# Designing a minibinder against a Roseobacter LytTR family protein

The target is a LytTR family DNA-binding domain-containing protein from an unclassified Roseobacter.

Target sequence: MPDVVFLRRLPDELGKDLVHVSADGHYLDVATHLGQERILMRFSDALAELDGYEGVRVHRSHWVALDAIVAVEQTGRRVFVILSDGHRVPVSQAHQPALTEHGFQV

Starting minibinder: QNYEFEVELIDLDTGEYYRIKFASPENFPAGALYFINVAKKYKVNAKENILELYKKLYKYYKKEKDKKLKEKFKEAMIELIKLYKELSQ

Modelled complex:
Amino acid sequence: MPDVVFLRRLPDELGKDLVHVSADGHYLDVATHLGQERILMRFSDALAELDGYEGVRVHRSHWVALDAIVAVEQTGRRVFVILSDGHRVPVSQAHQPALTEHGFQV
Amino acid sequence: QNYEFEVELIDLDTGEYYRIKFASPENFPAGALYFINVAKKYKVNAKENILELYKKLYKYYKKEKDKKLKEKFKEAMIELIKLYKELSQ
């Protein structure tokens, strides 16, 4: 955890406890337990730098920290993770196996 | 297995299932508030799940020593009782 490269990009006031990283064009919206920050960075590069942080990619545009998952909602074939900051994040069908592998059976 | 508790709701207008699986106990107050939001937004069969969820919250409320988290449990429990009474009319 202390050696996770991605955390070096965050301003000090955000801390190091990630909740959610989402892609929006060339920017990432990064949420921690202390706030939010927008970073100019490709999502694929962020995923590589998040190596070592306990989290999972749940969608082509979304990565979530495992300890930030409050609940998982299933409605028909749709799956969402409910995060500690109140966000409801879709889990694509392609990424459901990864979520299950981390103990969140879907 | 990272789920501690699960509720299943049926949308009474469409027959669609909403299954909400709650993760770790420290997040139960946030999960309960989300459940309440779903139950208020959609016509769902929430009543029996409220009692079970309330019992889960009470179990952890009694043991919780952190004042801020204990208050979140209490607030969520109060909102569950309000919803139960509303659905019982």

Every structure and binding outcome here comes from computation, and nothing has been measured.

## The first helix and second strand

Round 1 introduces N27Y, G31H and Y34H, which together are predicted to destabilize the complex greatly. In the starting binder's first helix, N27 rests against target V70 and G31 grazes it, while Y34 hydrogen-bonds to target E73 and R88 and lies against I82. The variant cannot be placed reliably. Crowding near V70 or the loss of the tyrosine's reach could be responsible, and the starting design remains the running best.

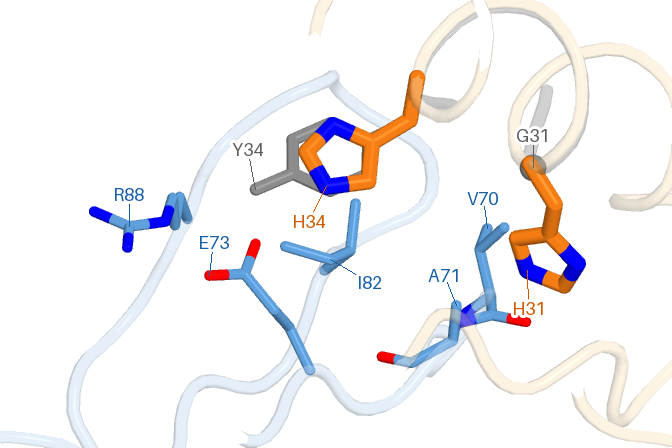
Y34H and G31H, overlaid on the earlier pose near target V70, E73, I82 and R88, with old side chains gray, new ones orange and target residues blue. These views use one predicted model apiece and draw its polar contacts as dashes; the text counts only contacts that most of the models share.

Round 2 tries Y18D alone, and it is predicted to destabilize the complex. On the binder's second strand, Y18 leans on target T75. Aspartate hydrogen-bonds to that threonine but brings a negative charge close to target E73. Repulsion and the missing ring probably outweigh the new bond, and the tyrosine stays.

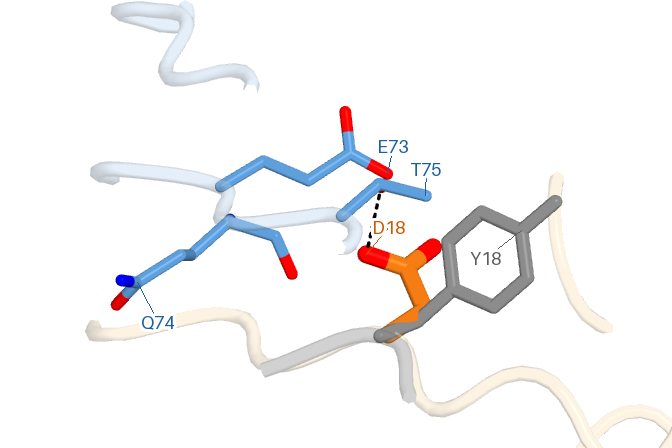
Y18D beside target E73, Q74 and T75.

In round 3, Y3W, Y18G and K21Y bring a large predicted destabilization and are dropped. In the binder's opening loop, W3 still meets target V72, F104 and Q105 but lacks the tyrosine's hydrogen bond to the Q105 backbone. Y21 keeps the lysine's bonds to V72 and Q74, yet also loses one to Q105. With G18 only brushing T75, there are several plausible causes.

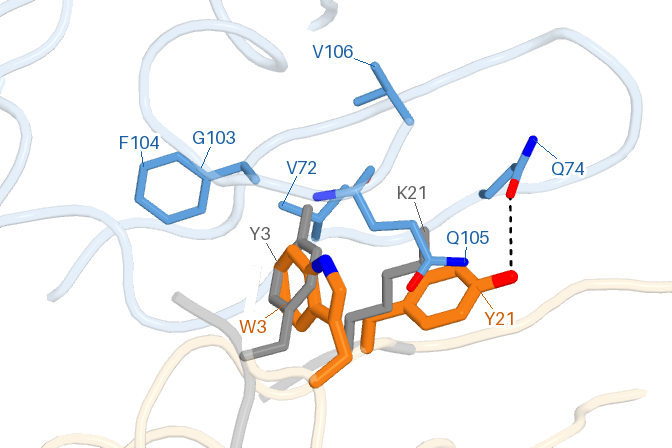
K21Y and Y3W with target V72, Q74, F104 and Q105.

## The loop after the second strand

Round 4 combines R19K, A23L and E52K, and the set is predicted to destabilize the complex. Binder K19 preserves the backbone bond to target Q74, and position 52 lies off the interface. In the loop, L23 extends alanine's contact with target V70 to I69 and F104, but the backbone hydrogen bond to V70 disappears, as does binder N2's to G103. The extra bulk may disturb the backbone pairing. None of these mutations is kept.

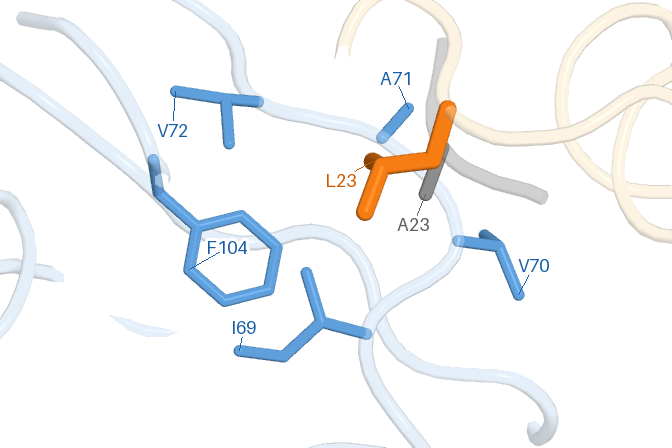
A23L among target I69, V70, A71 and F104.

Round 5 makes the single mutation A23T, which is predicted to stabilize the complex. Threonine retains the backbone pairing with target V70, adds hydrogen bonds to the backbone of I69 and V70, and nestles against A71 and F104. A small side chain with a hydroxyl seems well suited to this exposed backbone. Although binder N2 loses its bonds to target H102 and G103, this becomes the running best.

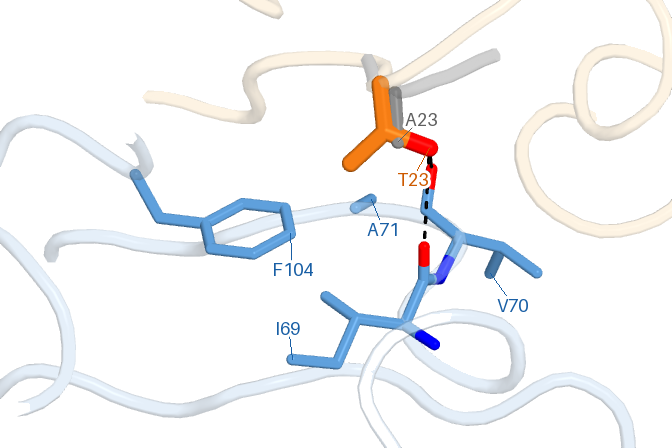
A23T with target I69, V70, A71 and F104.

## Along the paired strands

Y17T, K21I and N27A arrive in round 6 and are predicted to destabilize the complex. Binder I21 keeps its backbone bond to target V72 and gains contact with Q105, while binder Y3 loses its hold on V72, F104 and Q105. T17 skims the target as lightly as the tyrosine did, and A27 still meets V70. The contacts single out no culprit, and the set is discarded.

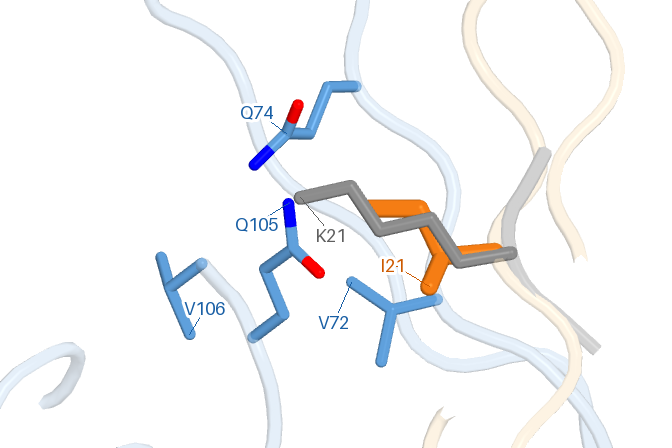
K21I near target V72, Q74 and Q105.

Round 7 joins K21I to L9F and R19K, a combination predicted to stabilize the complex. Binder I21 again reaches target Q105, and K19 now lies against Q74 while maintaining their backbone bond. F9, on the first strand, has no lasting contact with the target. Y3 loses the same contacts as in round 6, so that loss alone is unlikely to explain the earlier result. All three mutations enter the running best.

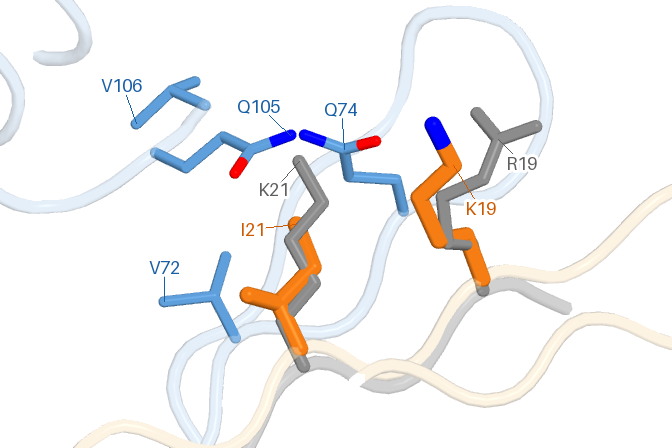
K21I and R19K alongside target V72, Q74 and Q105.

With E16R, F22L and N27L, round 8 is predicted to destabilize the complex severely, leaving no dependable binding arrangement. Binder E16 had hydrogen-bonded to target T75 and formed a salt bridge with R78, so arginine would set one positive charge against another. That is a plausible cause, though the two leucines also replace binder residues near target V70. The running best is unchanged.

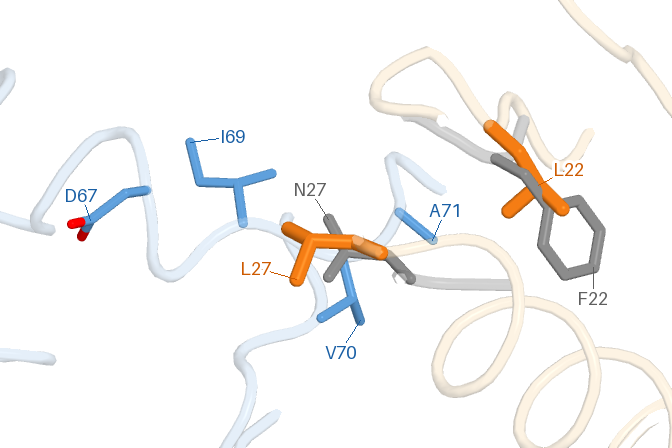
N27L and F22L near target D67, I69, V70 and A71.

Round 9 brings Y17T, G31A and K59E, and the prediction is a stabilized complex. Where binder Y17 bonded through its backbone to target T75, T17 pairs with the backbone of G76. A31 just reaches target V70 and A71, and E59 stays clear. Threonine generally favors strands and alanine helices, so both may support the binder's shape. All three carry forward.

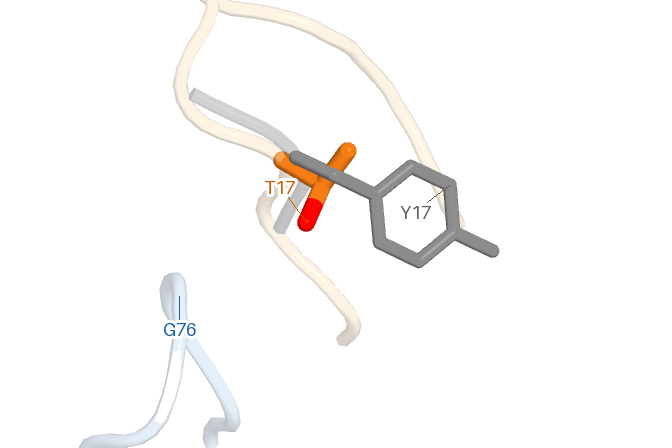
Y17T next to target G76.

## The helices and the neighboring strand

Round 10 tests N27A, P29A and K47L, which are predicted to destabilize the complex sharply and are not retained. No trustworthy pose emerges. Alanine cannot make the hydrogen bond that binder N27 now offers the backbone of target I69, but the cause could equally lie within the binder. P29 and K47 make no lasting target contact, and replacing them may alter its helices.

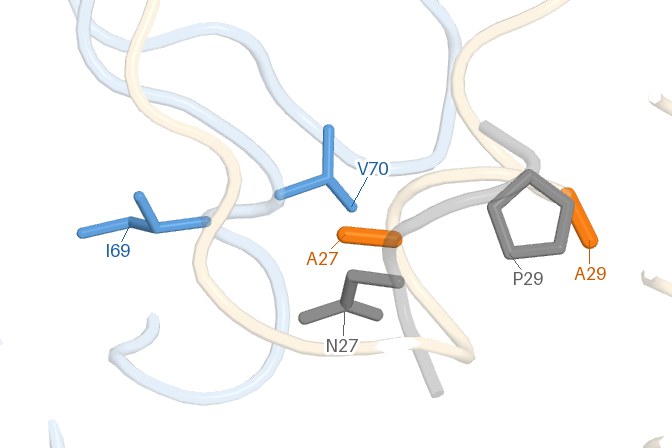
N27A and P29A near target I69 and V70.

In round 11, F28E, K40R and K67P are predicted to stabilize the complex and join the running best. Positions 28 and 40 are in the binder's first helix and 67 is in its third. None engages the target consistently before or after, so the contacts do not explain the gain.

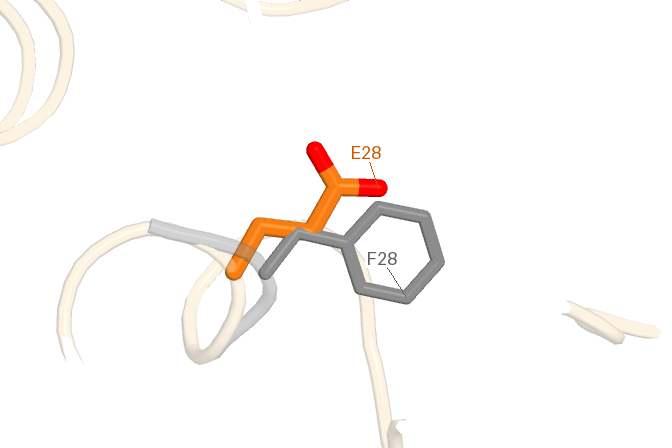
F28E, with no target residue close enough to draw.

A large predicted destabilization follows E16L, K19F and N27W in round 12, and the model cannot settle on a binding position. Leucine removes binder E16's salt bridge to target R78, phenylalanine replaces the lysine lying along Q74, and tryptophan puts a bulky ring where N27 met I69 and V70. Any of these could matter, and all are set aside.

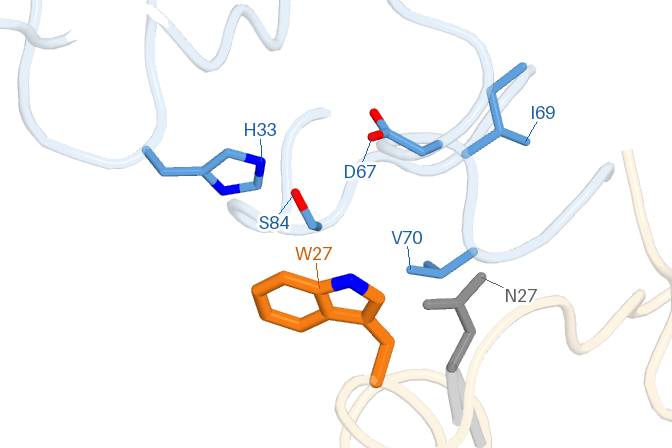
N27W with target H33, D67, I69, V70 and S84.

Round 13 tries Y18W, K19D and A30R, also predicted to destabilize the complex heavily. Binder Y18 had rested on target E73 and T75, K19 on Q74, and A30 on V70. With no reliable pose, the reasons are guesses: aspartate is a poor strand former, and arginine may be too large for alanine's place. The running best stands.

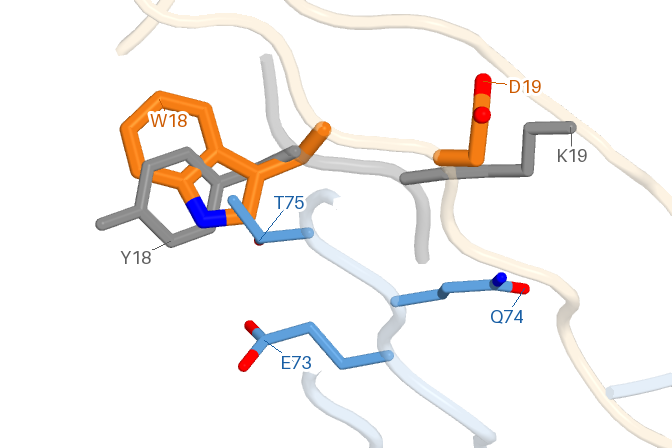
Y18W and K19D beside target E73, Q74 and T75.

N37K, the only mutation in round 14, is predicted to destabilize the complex strongly and is left behind. Neither side chain at this spot in the binder's first helix holds onto the target, yet the interface shifts. Binder T23 loses contact with target I69 and A71, and I21 with Q74, while binder I20, F22 and A30 pick up E73, A71 and S84, respectively. The effect appears indirect, perhaps through a change in how the helix sits.

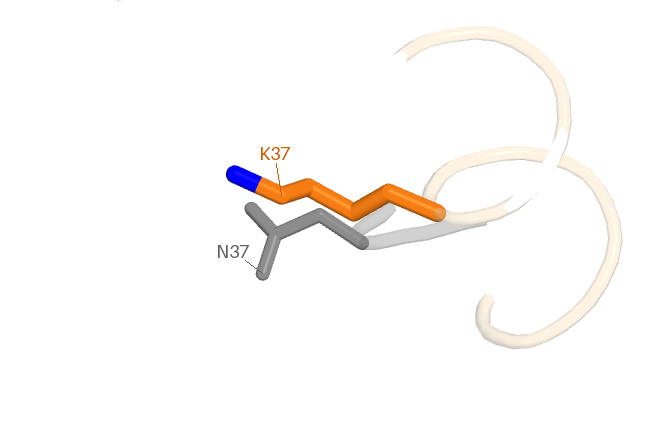
N37K, with no target residue near enough to show.

Round 15 makes E16N, Y18L, K19E and A30L, and the complex is predicted to be greatly destabilized, with no credible pose. The binder gives up the charge that pairs with target R78 and the ring over E73 and T75. It also gains an acid near Q74 and bulk near V70. These effects cannot be separated, and none of the mutations is kept.

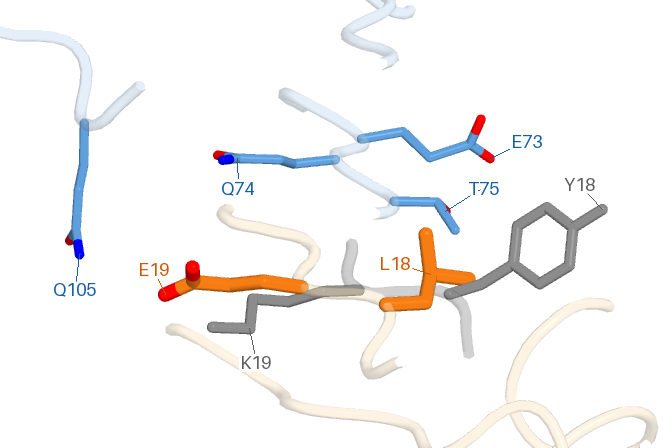
Y18L and K19E with target E73, Q74, T75 and Q105.

In round 16, L87R alone is predicted to destabilize the complex drastically, so the leucine stays. L87 belongs to the binder's third helix, away from the interface, yet the variant has no well-defined placement on the target. The contacts offer no explanation, though a charge here might disrupt the binder's own hydrophobic packing.

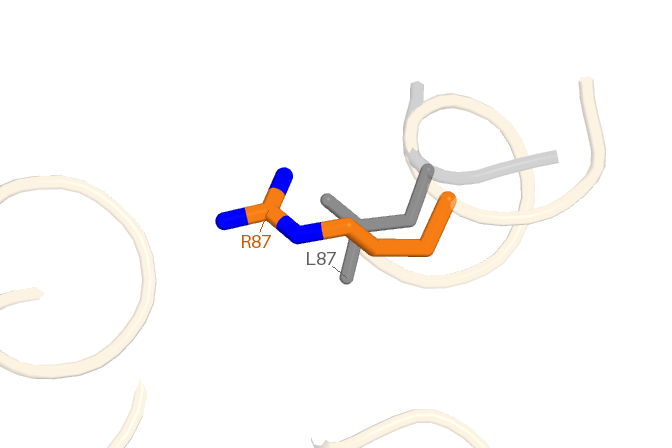
L87R overlaid on the earlier pose, with no target residue close enough to draw.

Round 17 groups N27A with A39V, Y42L and N49A, and together they are predicted to stabilize the complex. Binder A27 gives up the hydrogen bond to target I69 but stays against V70, so that bond appears dispensable. The other three positions lie off the interface, while binder T17's backbone bond to target G76 reappears. No one mutation can take the credit, and all four pass into the running best.

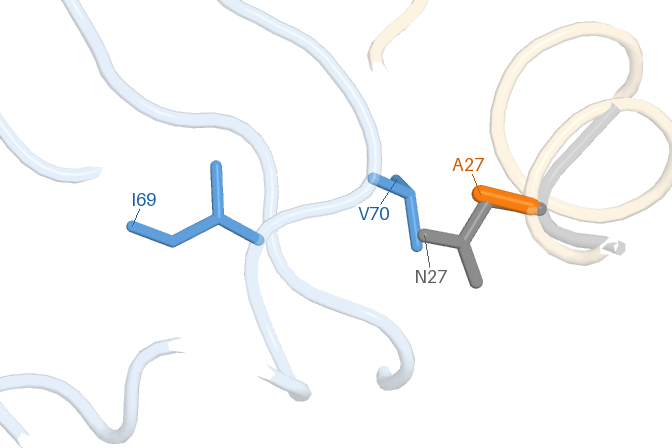
N27A beside target I69 and V70.

Round 18 introduces T17S, Y18H and K19E, which are predicted to destabilize the complex markedly and are discarded. The variant's position is unresolved. These consecutive binder residues had run along target E73 through G76. Serine is a weaker strand former than threonine, histidine offers a smaller ring, and glutamate may be repelled by E73, but these remain possibilities.

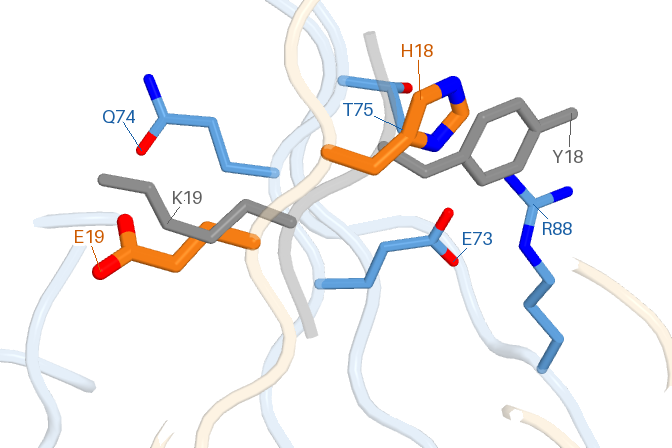
Y18H and K19E near target E73, Q74, T75 and R88.

## What this target wants from a binder

The overall best is the round 17 design, which has a confidently modelled interface and is predicted to form a far more stable complex than the starting design.

Final minibinder: QNYEFEVEFIDLDTGETYKIIFTSPEAEPAAALYFINVVRKLKVNAKEAILELYKKLYEYYKKEKDPKLKEKFKEAMIELIKLYKELSQ

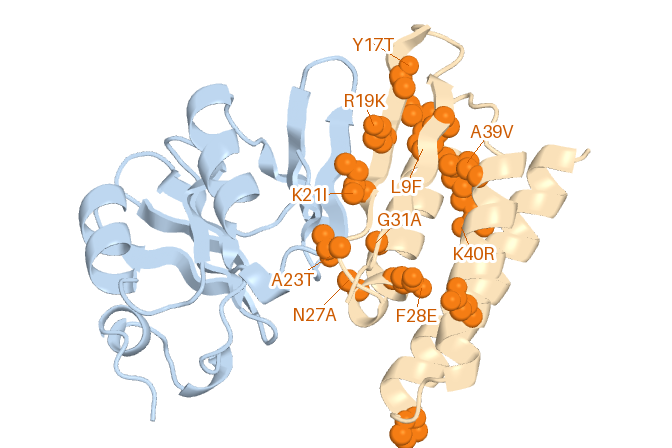
The final complex, with the target pale blue, the binder pale orange and side chains that differ from the start as orange spheres.

The predictions favor a binder strand that pairs with the target's backbone, with binder T17, K19 and I21 bonded to G76, Q74 and V72, and T23 continuing onto V70. Position 23 has the clearest evidence, favoring a small side chain that can hydrogen-bond to the backbone of target I69 and V70. Tyrosine at 18 covers target E73 and T75, and glutamate at 16 complements R78.

On the binder's first helix, the favored design presents alanines at 27, 30 and 31 to target V70, while Y34 lies against I82 and bonds to E73 and R88. These preferences, like the one at 16, rest on combined mutations and are less certain.

The predictions argue against aspartate at binder position 18 and, more tentatively, against acids at 19, loss of the acid at 16 and bulky side chains facing target V70. They also disfavor the positive charges of N37K and L87R, even though neither position directly grips the target.